Scientist: The target is DNA-directed RNA polymerase subunit Rpo11, with this sequence: MEVELRDLTKKEANLSILGGDIAVLYIIQDKLLRSSTTEFAGVITRHPLTNDLWMRVVSSKPLKDIIKATDTAISEATELKKLLASKIKVN

The starting binder is this nanobody: QLQLVESGGGLVQAGGSMRLSCAASGSITNKLMGWHRQAPGKQRELVAAIVNTIATYDDSVKGRFTISRDNTKNTVYLQMNSLKVEDTAVYYCARIRLGYSEGGNYWGQGTQVTVSS

Predicted structure:
């Protein structure tokens, strides 16, 4: 998955995503919408016949919100991995 | 593969100032760069980030810390003023990669900052 920051202002960020799984974007959207500073987070299909996805984020601090959302998602995935490793014994 | 090396950490009295540097092994032009920190027993958290001319800060450091960069030296800086004991942590330089990432952020080894009262 390749992510490009297309536009960034004080109130809005637009991301272009190439080769990504839309489910990953919905996970990030969920984290963004839990933030009190995020007014809008949406996944947009730019071309219905291609895998060209955009994400639009409206926030008082869009860059910070996006970075924190991805940090949180990675942290939760890491903690789940550690939990599974501690409970699965491999001979 | 971008390698990052932090420097400038150490011991400082509360109210003091310190500047951290992060030397990158390659170009940082147009790349999202930042600083995270990790206090003992806590998760690594964002302190500041910069892309082009736009910078953002965690609320706990806003007004006290300034992120900057020199693209000709491939170096990112964190100027830390009015330091508090609560700023004590290992500070990590990062090449931040948004969304789904192959291997996640690129991290430096970290530099210890200790603020004494």

Numbering runs sequentially along each chain, without an antibody scheme. How does the nanobody sit?

Colleague: Every structure here is predicted, and each binding outcome is computed from it rather than measured. The binder lies along a target helix, with its Leu32, Leu46, Ile96 and Leu98 around the target's Ile67. Binder Asp58 and Asp59 form salt bridges with nearby target lysines. CDR2 reaches the target's Leu8, and CDR3 its N-terminus.

Scientist: What does the candidate D58Y+Y100I do?

Colleague: Asp58 in CDR2 pairs with target Lys68, and Tyr100 in CDR3 rests against target Met1. Predicted affinity is far lower, and no reliable pose emerges. Losing the charge pair, the aromatic contact or both could be responsible.

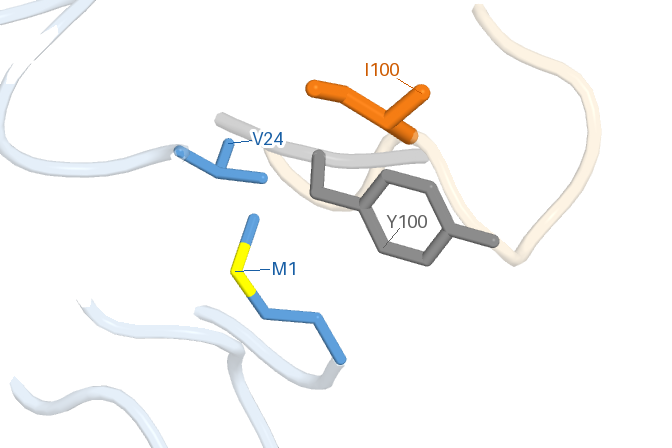
Y100I is overlaid on the earlier pose near target Met1 and Val24, with the old side chain gray, the new one orange and target residues blue. Only one of the repeated predictions is pictured each time, with dashes for its possible hydrogen bonds; the text counts only contacts that most of the models share.

Scientist: And I96N+G99M+N105H, all in CDR3?

Colleague: Ile96 contacts target Ile67, Gly99 grazes target Met1, Val3, Ile28 and Thr70, and Asn105 just reaches target Asp71. The candidate comes out far behind the start in the prediction, with no dependable placement. A polar amide may suit Ile67 poorly, but the three effects cannot be separated.

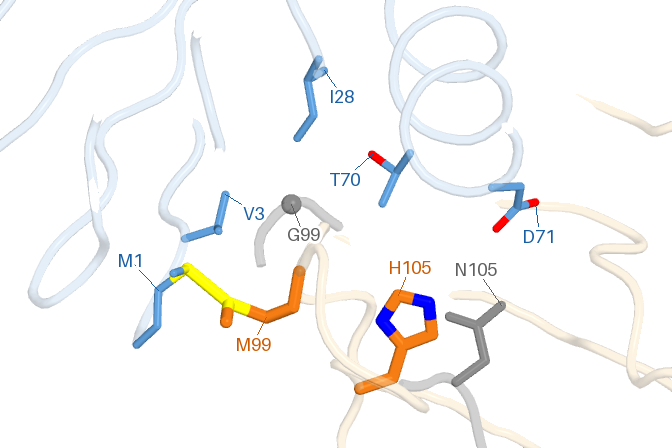
G99M and N105H appear with target Met1, Val3, Ile28, Thr70 and Asp71.

Scientist: How about Y57F+L98G?

Colleague: Tyr57 in CDR2 brushes target Lys61 and Lys64, while Leu98 in CDR3 nestles among target Val3, Ile66 and Ile67. The pair underperforms badly in silico, leaving the pose uncertain. Glycine has no side chain to fill that hydrophobic patch, though losing the tyrosine hydroxyl may also matter.

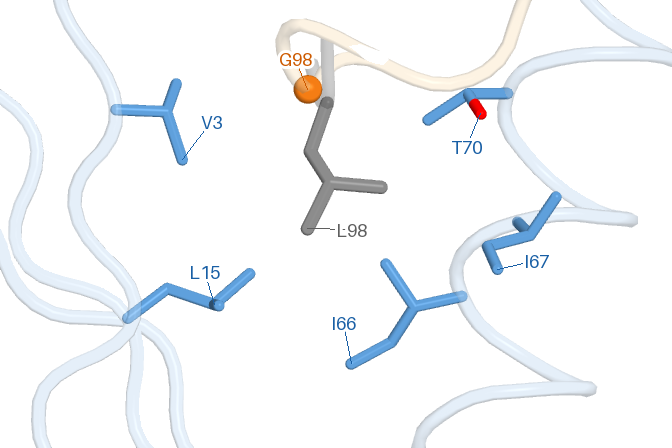
L98G is overlaid on the earlier pose beside target Val3, Ile66 and Ile67.

Scientist: What about Y57E+L98I at the same positions?

Colleague: This replaces the same lightly touching tyrosine and well-packed leucine. Predicted affinity is again much lower, without a trustworthy pose. Isoleucine branches closer to the backbone and may fit differently, but the new charge at 57 is another suspect.

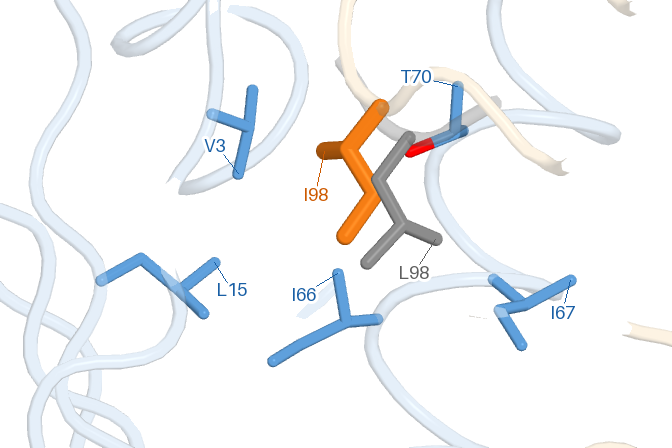
L98I is shown among target Val3, Leu15, Ile66, Ile67 and Thr70.

Scientist: What happens with T56N+L98M+Y100V?

Colleague: Thr56 in CDR2 lies against target Leu63 and Lys64, Leu98 fills its patch, and Tyr100 meets target Met1. This falls far behind in the prediction and has no settled placement. Three packing residues change at once, so none can take the blame alone.

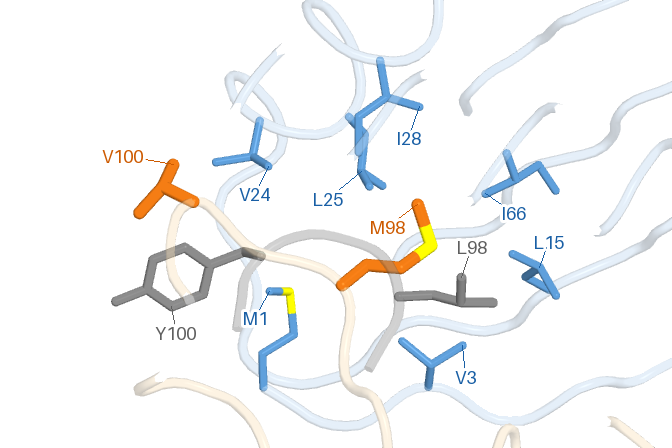
L98M and Y100V appear near target Met1, Val3, Val24 and Ile66.

Scientist: And I54V+G104D?

Colleague: Ile54 in CDR2 touches target Leu8, while Gly104 in CDR3 has no consistent partner. Predicted affinity is far lower, and the pose is unresolved. Valine offers less hydrophobic surface, and aspartate might restrict a backbone shape that glycine allows.

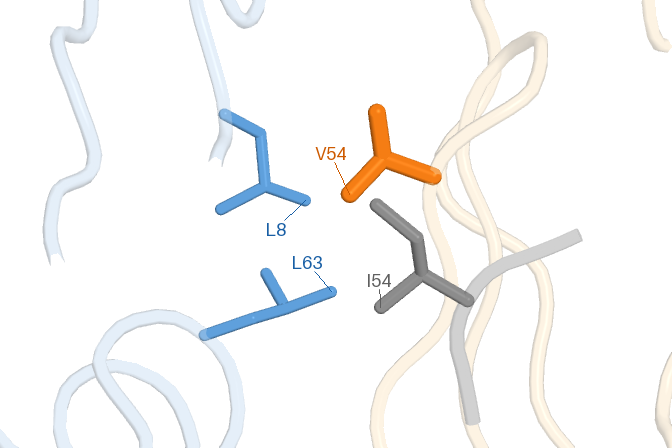
I54V is drawn beside target Leu8 and Leu63.

Scientist: What does Y57A do alone?

Colleague: It removes the ring that skims target Lys61 and Lys64. The candidate greatly underperforms the start in silico and cannot be placed reliably. Such light contacts don't explain that; perhaps the ring supports CDR2 in this particular sequence.

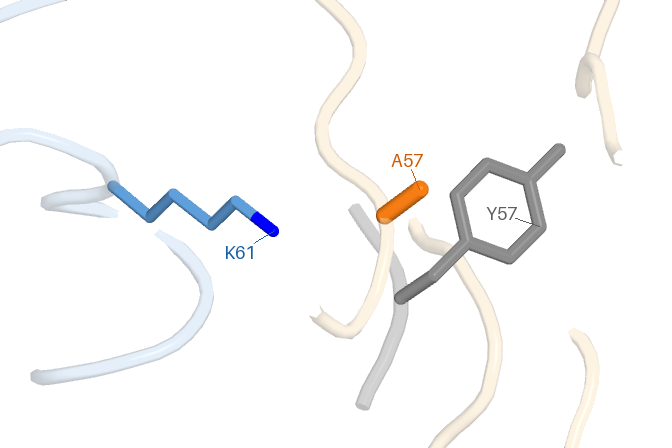
Y57A is shown next to target Lys61.

Scientist: How does I54M+D58E fare?

Colleague: Ile54 meets target Leu8, and Asp58 pairs with target Lys68. Predicted affinity is essentially unchanged, so the start remains the incumbent. Met54 contacts target Leu8 and Thr9, and Glu58 keeps the salt bridge. Each mutation preserves its position's chemistry, which probably explains the tolerance.

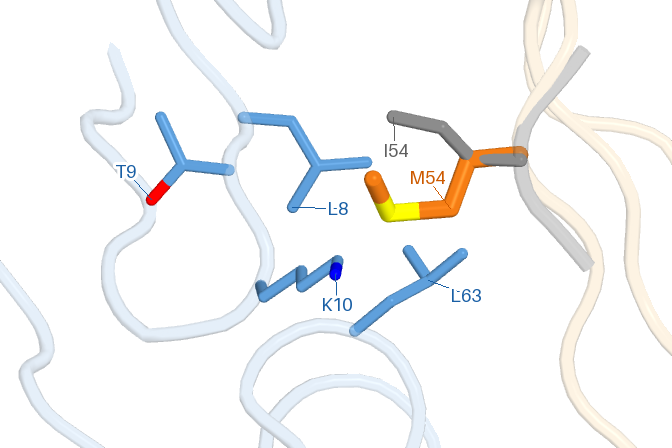
I54M appears with target Leu8, Thr9, Lys10 and Leu63.

Scientist: What about V51F?

Colleague: Val51 in CDR2 only just reaches target Leu5, Leu8 and Leu63. This comes out far ahead in the prediction and becomes the incumbent. Phe51 presses against target Leu5 and Leu8, suggesting that the ring fills hydrophobic space that valine leaves open.

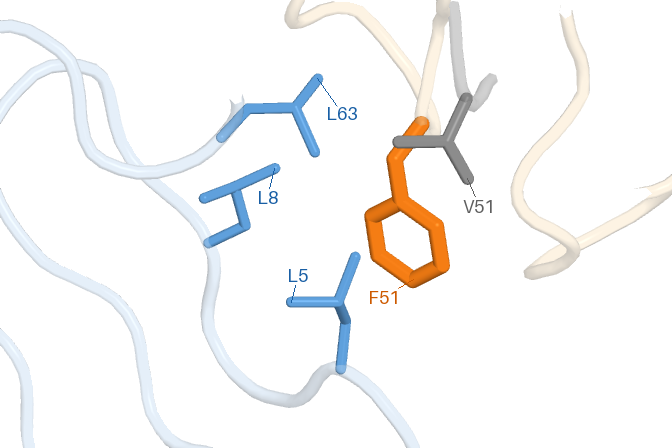
V51F is shown among target Leu5, Leu8 and Leu63.

Scientist: From there, what does F51V+T53E+G104D do?

Colleague: Phe51 covers those two leucines, while Thr53 in CDR2 and Gly104 make no lasting contact. Predicted affinity is much lower. Val51 now lies against target Leu63, and neither acidic residue finds a partner. Losing the ring is the likeliest cause, though the other mutations may contribute.

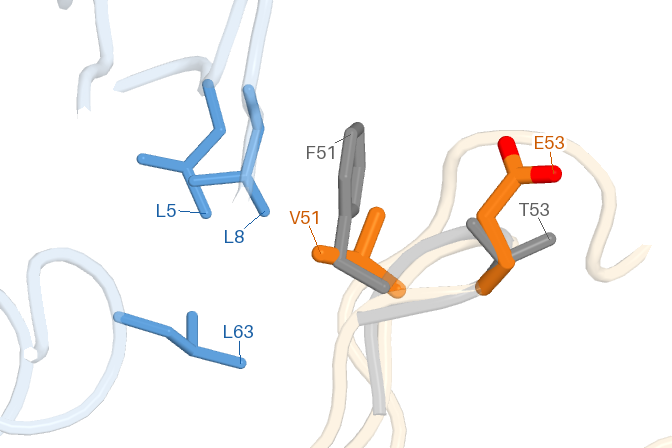
F51V and T53E appear with target Leu5, Leu8 and Leu63.

Scientist: And G99V by itself?

Colleague: Gly99 lightly touches target Met1, Val3, Thr70 and Ile74. The candidate underperforms in silico. Val99 makes only glancing contacts. Binder Asp59 gains a salt bridge and Ile96 gains packing, but Ile54 loses some packing and Leu98 loses its backbone hydrogen bond to target Val3. Valine may shift the loop without adding a good contact of its own.

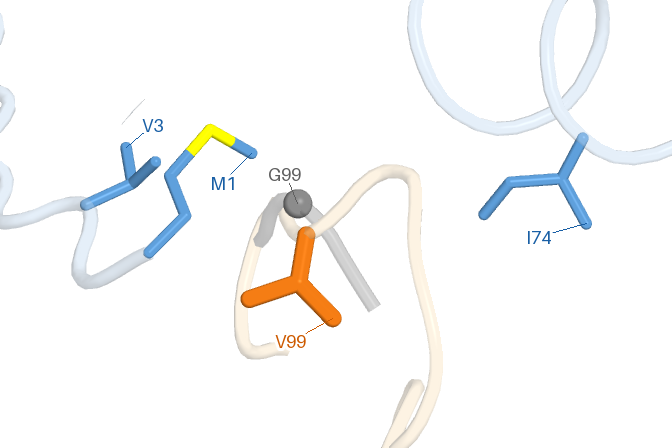
G99V is drawn near target Met1, Val3 and Ile74.

Scientist: How about I54Y+T56R+G99F?

Colleague: In the incumbent, Ile54 contacts target Leu8, Thr9, Lys10 and Leu63, Thr56 meets target Leu63 and Lys64, and Gly99 skims the surface. This lands far behind in the prediction, with no credible pose. Three larger side chains may crowd the interface, and arginine brings positive charge toward target lysines.

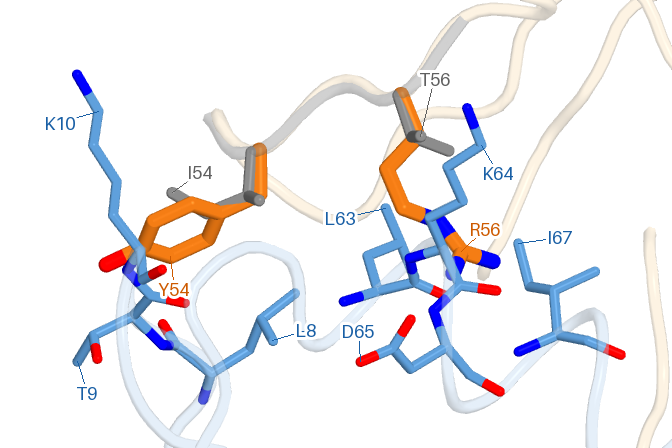
I54Y and T56R are overlaid on the earlier pose near target Leu8, Lys10, Leu63 and Lys64.

Scientist: What comes of N30G+F51Y+T53E?

Colleague: Asn30 in CDR1 and Thr53 have no regular partners, and Phe51 sits on target Leu5 and Leu8. The prediction is about level, so the incumbent stays. Tyr51 keeps both contacts, adds target Leu63 and hydrogen-bonds to the backbone of target Leu5. The site seems to accept another ring, although the extra contacts bring no net gain in this combination.

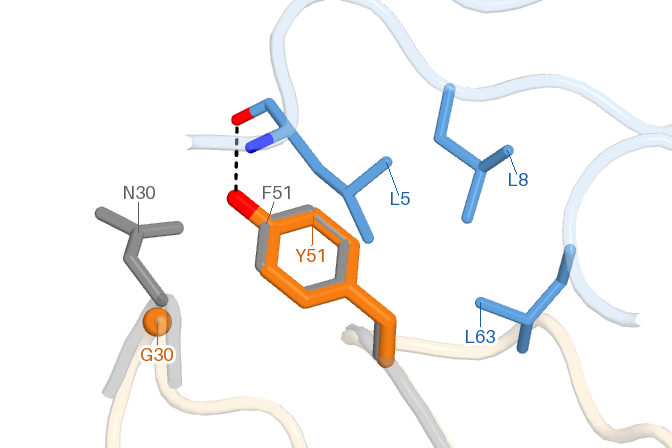
F51Y and N30G are shown with target Leu5, Leu8 and Leu63.

Scientist: And G99V+Y100L?

Colleague: Gly99 has only its faint contacts, and Tyr100 lies against target Met1 and Glu2. Predicted affinity is lower. Val99 now meets target Glu2, and Leu100 moves onto target Val24, Ile27, Ala73 and Ile74. Binder Ile54 and Leu98 give up some packing, which may outweigh the gains.

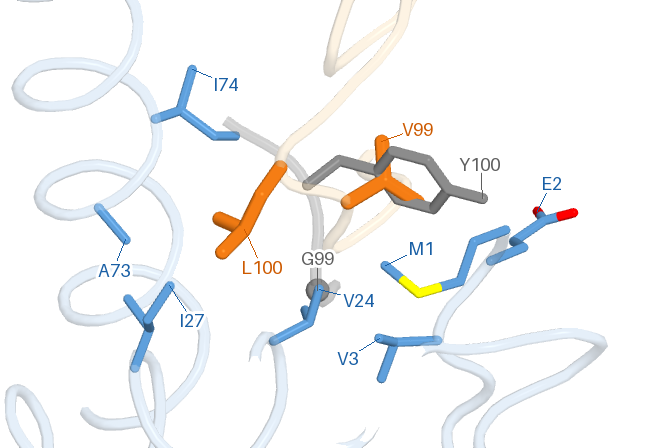
Y100L and G99V appear near target Glu2, Val24, Ile27 and Ile74, with the old binder overlaid on the new pose.

Scientist: What does Y100G do?

Colleague: It removes the side chain covering target Met1 and Glu2. The candidate underperforms by a wide margin in silico. Gly100 scarcely reaches target Met1, and the backbone bond from Leu98 to target Val3 disappears. Salt bridges gained elsewhere don't compensate, suggesting that position 100 needs a substantial side chain.

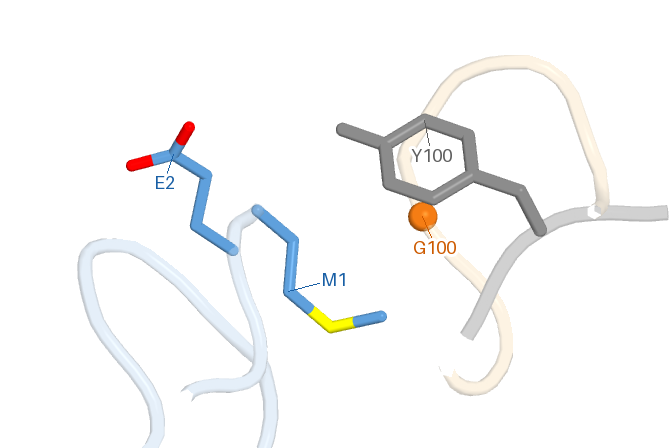
Y100G is drawn beside target Met1 and Glu2.

Scientist: What about G99V+Y100L+S101P?

Colleague: Gly99 and Tyr100 sit by the target's N-terminus, and Ser101 in CDR3 grazes target Ile74. Predicted affinity is higher, and all three mutations join Phe51 in the incumbent. Val99 contacts target Glu2, while Leu100 settles against target Val24, Ile28 and Thr70 and makes a backbone hydrogen bond with target Met1. Binder Arg97 gains a salt bridge to target Glu2.

Since G99V+Y100L comes out behind in the prediction, proline makes the difference in this setting. Pro101 only brushes target Ile74 and Ala77, so it probably acts by restricting the loop's shape.

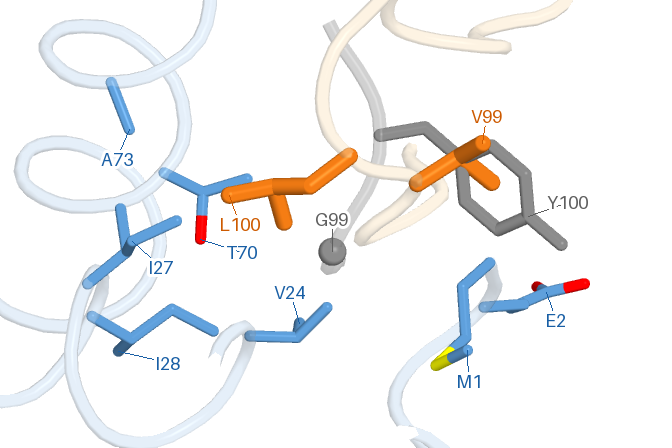
Y100L and G99V appear near target Met1, Glu2, Val24, Ile28 and Thr70, with the old binder overlaid on the new pose.

Scientist: How does I54V+V99E+P101V compare?

Colleague: Ile54 rests on target Leu8 and Thr9, Val99 meets target Glu2, and Pro101 skims the helix. This comes out far behind in the prediction. Val54 keeps only Leu8, and Glu99 and Val101 make slight contact. Despite some gains elsewhere, binder Arg97 loses its salt bridge and Leu98 its backbone bond. Glutamate may repel target Glu2, and removing proline may loosen the loop.

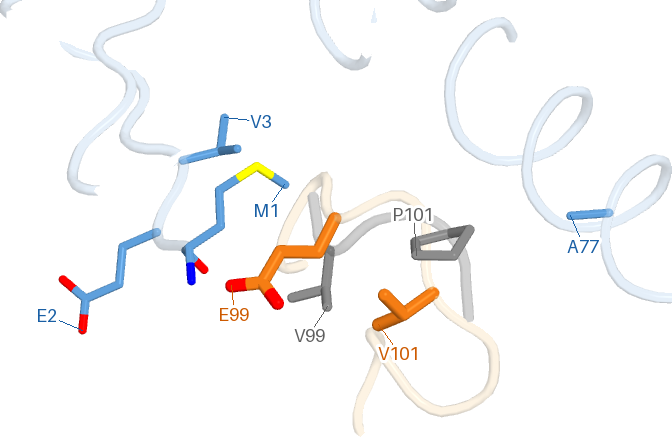
V99E and P101V are shown with target Met1, Glu2, Val3 and Ala77.

Scientist: And T56D+R97H+P101V?

Colleague: Thr56 contacts target Leu63 and Lys64, Arg97 in CDR3 pairs with target Glu2, and Pro101 grazes target Ile74 and Ala77. Predicted affinity is far lower. Asp56 adds hydrogen bonds to the backbone of target Leu63 and Lys64, but His97 has no stable partner, Val101 hardly touches the target, and Val99 leaves target Glu2. A weaker CDR3 hold plausibly outweighs the new bonds, though no mutation is isolated.

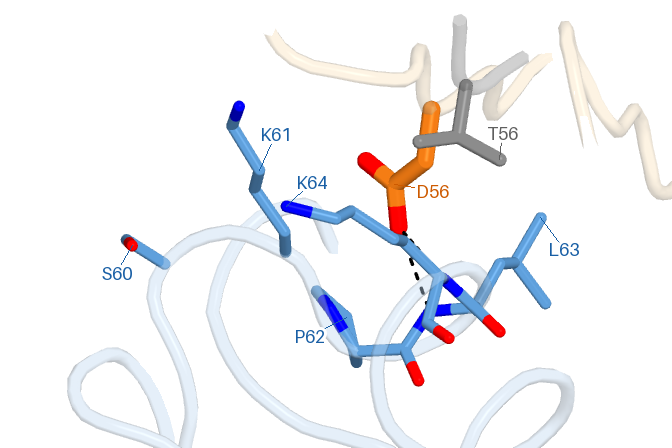
T56D is drawn beside target Lys61, Leu63 and Lys64.

Scientist: What does F51H+Y57A do?

Colleague: Phe51 covers target Leu5 and Leu8, and Tyr57 now has a backbone hydrogen bond to target Lys64. The candidate outperforms the incumbent in silico and replaces it. His51 keeps both leucine contacts, Ala57 makes a backbone hydrogen bond to target Lys61, and framework His36 regains a hydrogen bond to target Asp71.

Y57A alone sharply lowers predicted affinity in the starting design, so its effect appears to depend on the surrounding sequence. The pair may let the binder settle differently, but neither mutation can be credited separately.

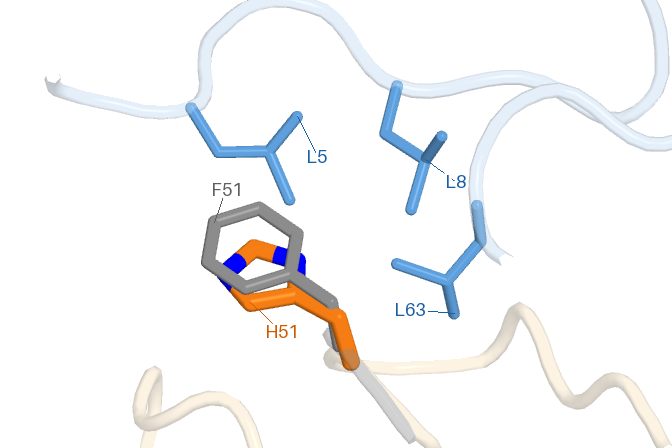
F51H is shown among target Leu5, Leu8 and Leu63.

Scientist: Which design is best overall?

Colleague: That one, carrying V51H+Y57A+G99V+Y100L+S101P relative to the start, with far higher predicted affinity. Its sequence is: QLQLVESGGGLVQAGGSMRLSCAASGSITNKLMGWHRQAPGKQRELVAAIHNTIATADDSVKGRFTISRDNTKNTVYLQMNSLKVEDTAVYYCARIRLVLPEGGNYWGQGTQVTVSS

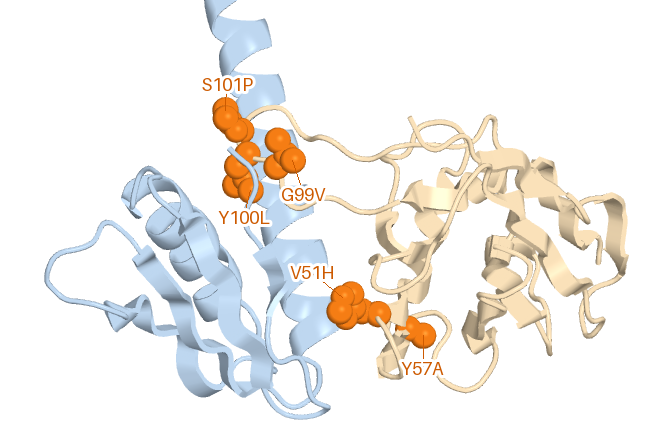
The whole final complex shows the target in pale blue and the binder in pale orange, with side chains that differ from the start as orange spheres.

Scientist: So what does this target want from a binder?

Colleague: The predictions favor hydrophobic cover over target Leu63 and Ile67, supplied by binder Leu32, Leu46 and Ile96, with Thr56 alongside. Acidic residues at binder positions 58 and 59 complement target Lys68 and Lys61. In CDR2, they favor a ring at 51 against target Leu5 and Leu8, and isoleucine or methionine at 54.

In CDR3, they favor Arg97 opposite target Glu2, and leucines at 98 and 100 that fill hydrophobic patches while their backbones bond to target Val3 and Met1. Val99 and Leu100 come out ahead only when accompanied by Pro101.

The predictions argue against glycine at 100. Less certainly, because those mutations come in combinations, they also disfavor replacing Leu98, putting an acid at 99, or crowding positions 54 and 56 with bulky side chains.